# Nanobody replacements against the REM-1 domain of Rhophilin-1

A tyrosine is the only aromatic residue in the largely helical site examined here, on the REM-1 domain of human Rhophilin-1. The binder is a 126-residue nanobody. All structures and binding outcomes below come from computation, not experiment.

Target sequence: DSLTQIQCGQLQSRRAQIHQQIDKELQMRTGAENLYRATSNNRVRETVALELSYVNSNLQLLKEELEELSGGVDP

Starting nanobody: EVQLLESGGGEVQPGGSLRLSCAASGFAFSDRATSWYRQAPGKQREWVSTITSDGRTYYAESVKGRFTISRDNAKNTLYLQMSSLRAEDTAVYYCAAAVFRFADVDYDDEDFYHYWGQGTLVTVKP

A model of the two together, with the target as the first chain:
């Protein structure tokens, strides 16, 4: 019925948003990893390490949310 | 892919004005420090101005009162409004963005900027 269709569309829209957010975080991780390897400045390396920790935490939270949405449909 | 693309350079008479733009793609630069740098012929690249993620602005002494940095988050675009231009402002101007989302980084230290554009030339005629 229409309520089930609305809820399914909202779930699919949220999944798409999470994928976009994951892609953004992966791009940021790549940039941070490149800078970490390239820099000879210890202050920059320390700052980038904090960014990497933030990115990895965000990725874990996003992946958990995606699994929760998919878990509603997986056996 | 992250790309920064500067535009708006050109020739201008002393005392004139130009507005530079830097369009960013591949990331939202509103959550990080973004800066303008410039390099005159035969000189080292120097910091010009920074706008932080929270909107604070900083300027090199040589441009204070003449240049204004701004950002349009909806267009993902950084601007530099230049006025009262002088011959010593002649340079290639570069847009740069920090890789990390900290407002408290060393905003004038180019080691903290990973993403750079190719530059746009500003020539102030003698």
């Amino acid at each position: 019925d229409s309520l089930t269709q609305i809820q399914c569309g909202q779930l699919q829209s949220r999944r798409a948003q999470i994928h976009q957010q994951i892609d953004k975080e992966l791009q940021m991780r790549t940039g941070a990893e490149n800078l970490y390897r390239a820099t000879s400045n210890n202050r920059v390396r320390e700052t980038v390490a904090l960014e990497l920790s933030y990115v990895n935490s965000n990725l874990q939270l996003l992946k958990e949310e995606l699994e929760e949405l998919s878990g509603g449909v997986d056996p | 892919e992250v790309q920064l693309l500067e535009s708006g350079g050109g020739e201008v008479q002393p005392g004139g004005s130009l507005r530079l733009s830097c369009a960013a793609s591949g990331f939202a630069f509103s959550d990080r420090a973004t800066s303008w740098y410039r390099q005159a012929p035969g000189k080292q690249r120097e910091w010009v101005s920074t706008i932080t993620s929270d909107g604070r602005t900083y300027y090199a002494e040589s441009v204070k009162g003449r240049f204004t940095i701004s950002r349009d988050n909806a267009k993902n675009t950084l601007y530099l409004q230049m006025s009262s231009l002088r011959a010593e402002d002649t340079a290639v101007y570069y847009c740069a963005a920090a890789v990390f989302r900290f407002a408290d980084v060393d905003y004038d230290d180019e080691d903290f900027y990973h993403y750079w554009g190719q530059g746009t030339l500003v020539t102030v005629k003698p």

Numbering is sequential along each chain and follows no antibody scheme. Each design replaces binder residues in the reference, the best design so far, and is compared with it. The first reference is the starting nanobody, which has no reliable placement on the target.

## F27Q and F112V

Once F27Q in CDR1 and F112V in CDR3 are introduced, the nanobody is predicted to bind more loosely. Neither this design nor the reference docks convincingly, so contacts cannot explain the difference.

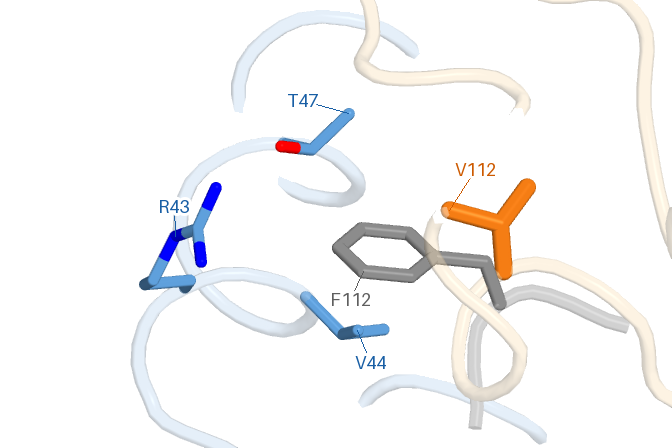
F112V near target R43, V44 and T47, with the old side chain gray, the new one orange and target residues blue. In every panel, a dashed line is a polar contact in that particular model; the text counts only contacts that most of the models share.

## V99P and F112Y

V99P and F112Y in CDR3 raise predicted binding, and both are carried forward. A defined pose emerges: P99 rests against target G31 and L35, while Y112 contacts target V44 and T47 and hydrogen-bonds to the latter. Proline may stiffen the loop and fit the space beside the glycine, but neither replacement can be credited alone.

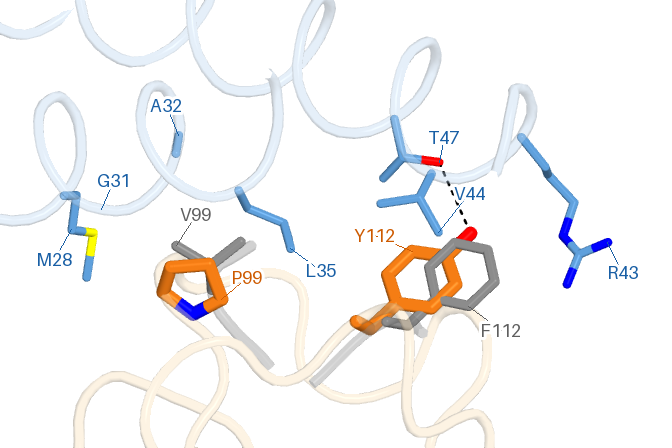
V99P and F112Y with target M28, G31, A32, L35, R43, V44 and T47.

## P99Q

As for P99Q, the nanobody is expected to bind far worse. The pose that places proline against target G31 and L35 becomes uncertain. A flexible, polar glutamine probably suits this small nonpolar patch poorly.

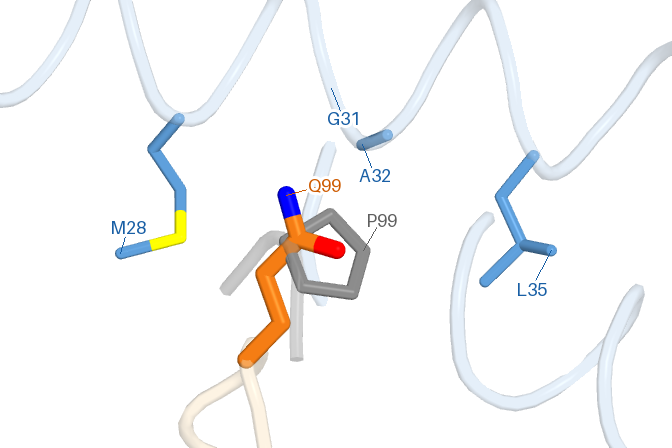
P99Q with target M28, G31, A32 and L35.

## D111E

When D111E in CDR3 is modeled, the complex is probably destabilized. Glutamate keeps the hydrogen bond to target loop residue N41 but loses aspartate's packing there. Elsewhere, binder D31 and F102 gain contacts while R101 leaves target M28, suggesting that the extra length shifts CDR3.

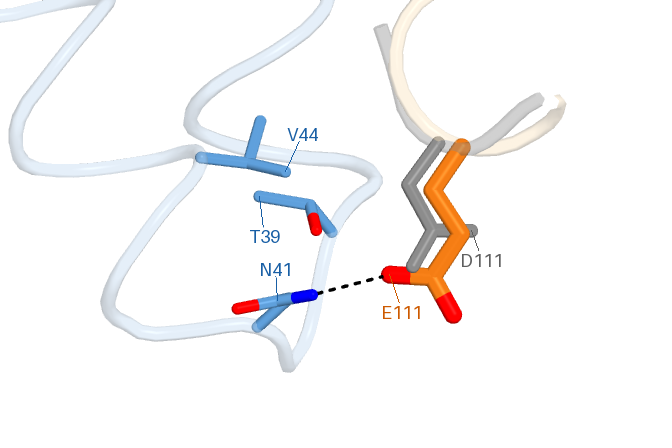
D111E with target T39, N41 and V44.

## Y112W

By the model's reckoning, Y112W binds about as well as the reference. Tryptophan still covers target V44 and T47, although the hydrogen bond disappears and binder F100 loses its own contact with that threonine. Aromatic packing may matter more here than the hydroxyl. The reference keeps tyrosine.

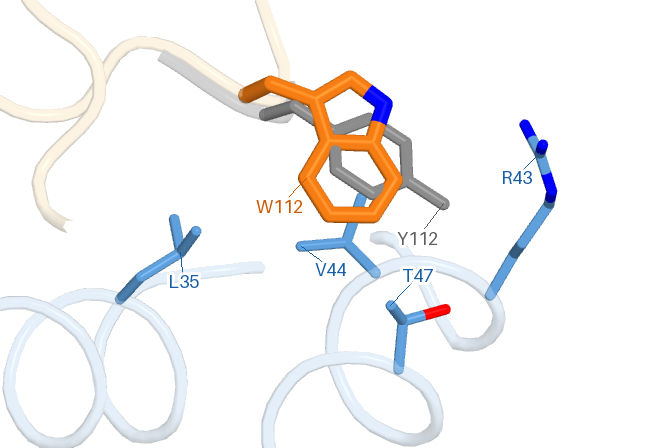
Y112W with target L35, R43, V44 and T47.

## D106E and Y115N

With D106E and Y115N in CDR3, the nanobody is predicted to bind much as before. E106 preserves the salt bridge to target R43 and adds packing, while N115 gives up a glancing contact with target G31. Gains elsewhere may offset losses, which include the salt bridge from binder D31 to target K24. Neither replacement is kept.

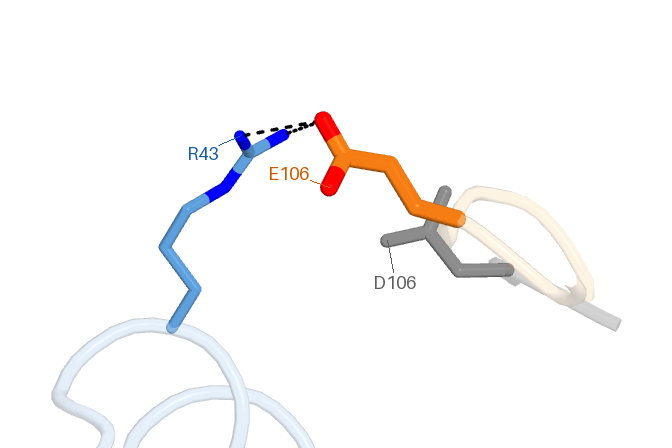
D106E with target R43.

## P99F and F102I

P99F and F102I in CDR3 lower predicted binding. In the reference, P99 lies against target G31 and L35, and F102 grazes target E51. The new design has no dependable pose. Phenylalanine may be too bulky at position 99, though this pair cannot establish that.

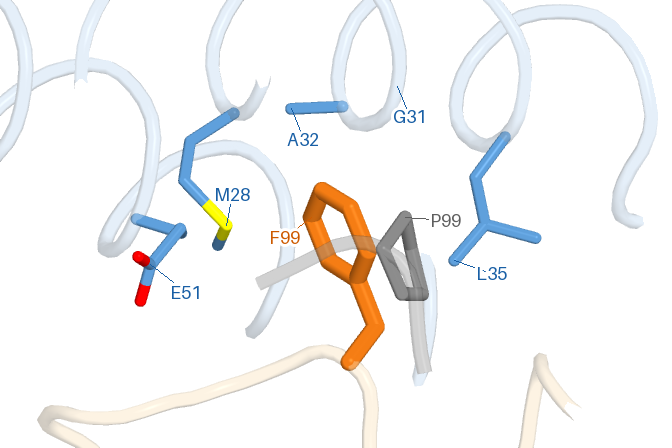
P99F with target M28, G31, A32, L35 and E51.

## D111E and Y112F

As for D111E with Y112F, predicted binding ends up worse. E111 retains both packing and hydrogen bonding with target N41. F112 contacts target R43, V44 and T47 but lacks tyrosine's hydrogen bond. As with D111E alone, binder F102 gains contacts while R101 leaves target M28, so the missing hydroxyl need not be the cause.

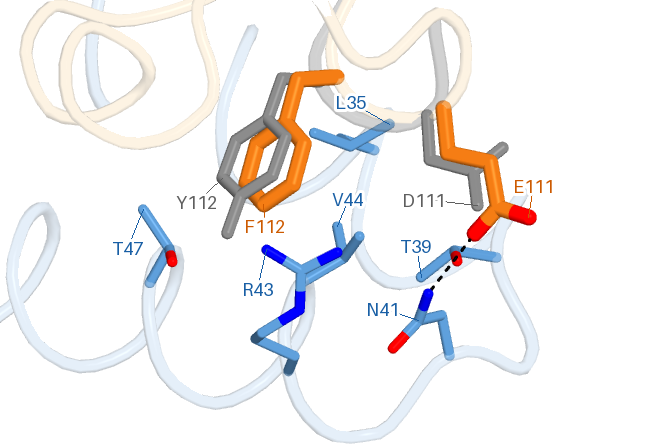
D111E and Y112F with target L35, T39, N41, R43, V44 and T47.

## R101N

Modeling R101N in CDR3 gives a less stable complex. Arginine forms salt bridges with target E25 and E51 and lies against M28 and Y54, whereas asparagine only brushes E51. A short, neutral side chain apparently cannot replace one that reaches both acids.

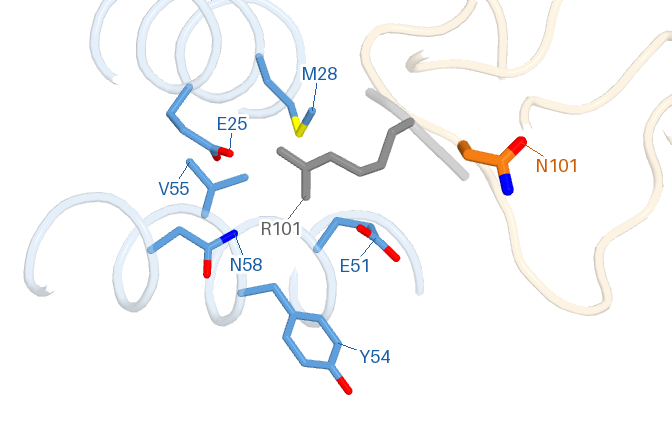
R101N with target E25, M28, E51, Y54, V55 and N58.

## D111L

The model rates D111L a weaker binder than the reference. Leucine still touches target N41, but its side chain cannot form aspartate's hydrogen bond, and binder R101 again loses target M28. Together with D111E, this suggests that both polarity and side-chain shape matter.

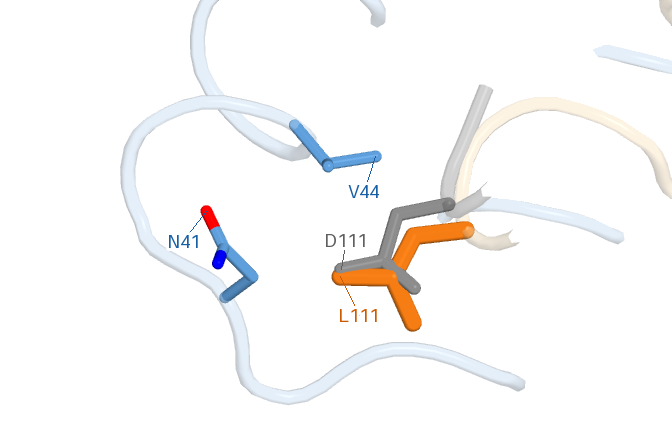
D111L with target N41 and V44.

## R101A and D111A

Once R101A and D111A are introduced, predicted binding is far looser, and no reliable pose remains. The alanines remove the groups that engage target E25, E51 and N41, plausibly releasing two anchors at once.

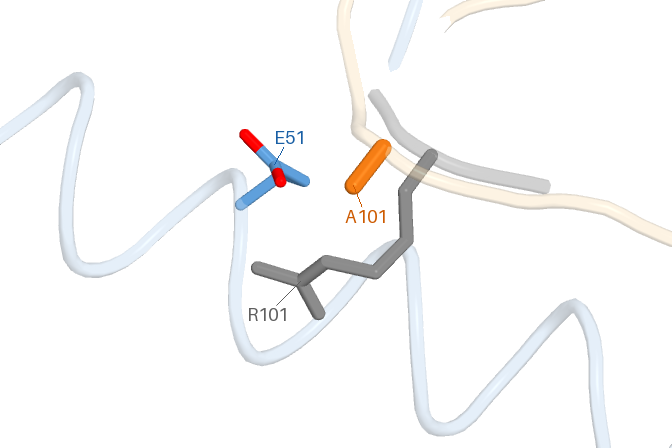
R101A with target E51, the old binder superimposed on the new pose.

## F102I

F102I alone raises predicted binding and enters the reference. Where phenylalanine only skims target E51, isoleucine settles against T47, L50 and E51. Its compact, branched shape seems to fit this helix better, even though binder Y112 loses its hydrogen bond to target T47. This result points to P99F as the likely liability in the earlier pair.

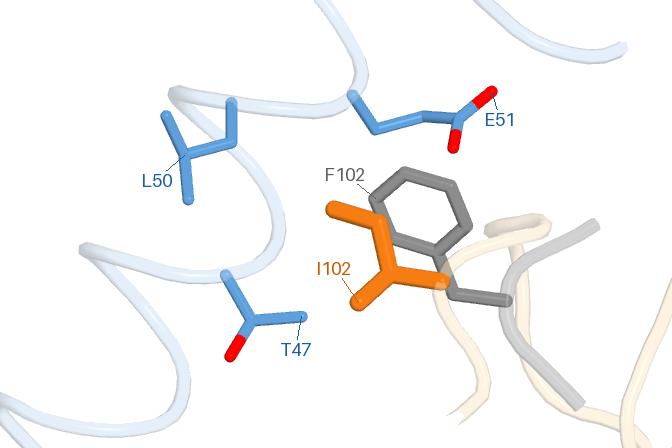
F102I with target T47, L50 and E51.

## H114W

As for H114W in CDR3, the nanobody is expected to bind worse. Histidine contacts target N34, and tryptophan extends to L35 and A38 as well. Among other shifts, however, binder R101 loses its salt bridge to target E25, and binder R32 leaves target M28. The large ring may gain its contacts by displacing more valuable ones.

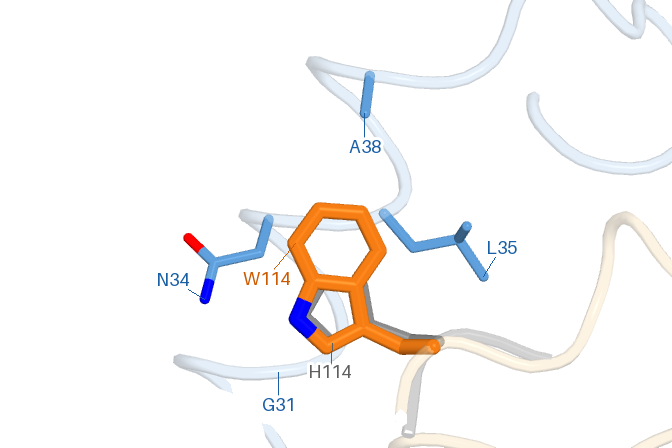
H114W with target G31, N34, L35 and A38.

## R101L and Y112L

When R101L and Y112L are modeled, the complex is greatly destabilized and its pose becomes uncertain. Leucine supplies neither the charge that pairs with target E25 and E51 nor the ring that covers target V44 and T47. Either loss could contribute.

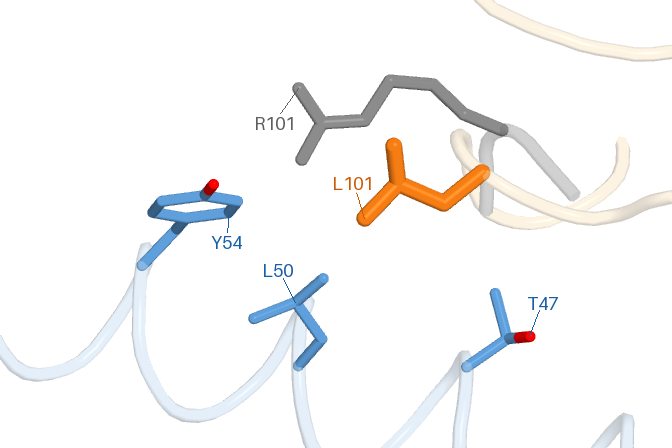
R101L with target T47, L50 and Y54, the old binder superimposed on the new pose.

## H114G

By the model's reckoning, H114G is a stronger binder, and it becomes the reference. Glycine gives up histidine's contact with target N34, while target Q27 exchanges a hydrogen bond with the binder's G26 backbone for one with binder Y115. Less bulk or more backbone freedom may let CDR3 settle better, consistent with the tryptophan result.

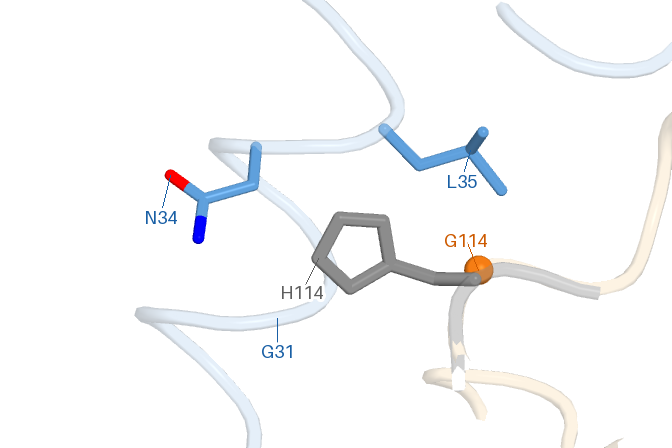
H114G with target G31, N34 and L35.

## R101Q and Y115K

With R101Q and Y115K in place, the nanobody is predicted to bind more loosely. Q101 loses arginine's salt bridges and packing, scarcely reaching target E51, and K115 loses the hydrogen bond to target Q27. The effects are not separated, but the decline agrees with the other designs lacking R101.

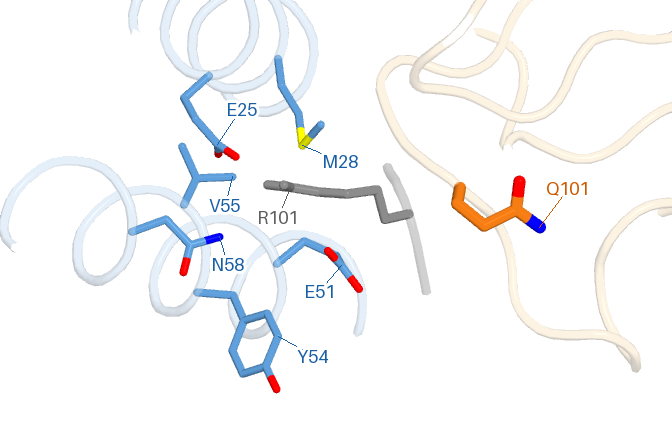
R101Q with target E25, M28, E51, Y54, V55 and N58.

## V99P, F102I, F112Y and H114G together

The best design carries these four CDR3 replacements. It is predicted to bind far better than the starting nanobody, with moderate confidence in the modeled interface.

Final nanobody: EVQLLESGGGEVQPGGSLRLSCAASGFAFSDRATSWYRQAPGKQREWVSTITSDGRTYYAESVKGRFTISRDNAKNTLYLQMSSLRAEDTAVYYCAAAPFRIADVDYDDEDYYGYWGQGTLVTVKP

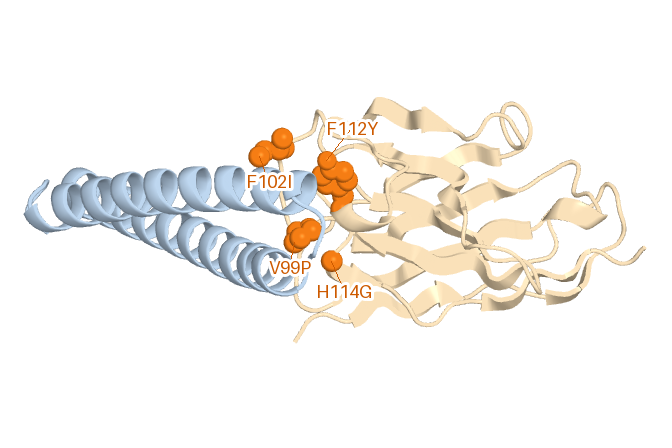
The final complex, with the target pale blue, the binder pale orange and side chains that differ from the start as orange spheres.

The predictions favor an interface carried by CDR3, with a long, positive arginine at binder position 101 bridging target E25 and E51 beside M28 and Y54. They also favor proline at 99 against target G31 and L35, branched isoleucine at 102 against target T47, L50 and E51, and a short, hydrogen-bonding aspartate at 111 beside target N41. Position 112 suits an aromatic ring, tyrosine or tryptophan, over target V44 and T47, and position 114 does best with glycine. Binder F27, D31, R32, F100 and Y115 add contacts whose individual value is untested.

The predictions argue against removing the charge at 101, exchanging proline 99 for a larger residue, making 111 longer or nonpolar, and adding bulk at 114, even where that bulk touches more of the target.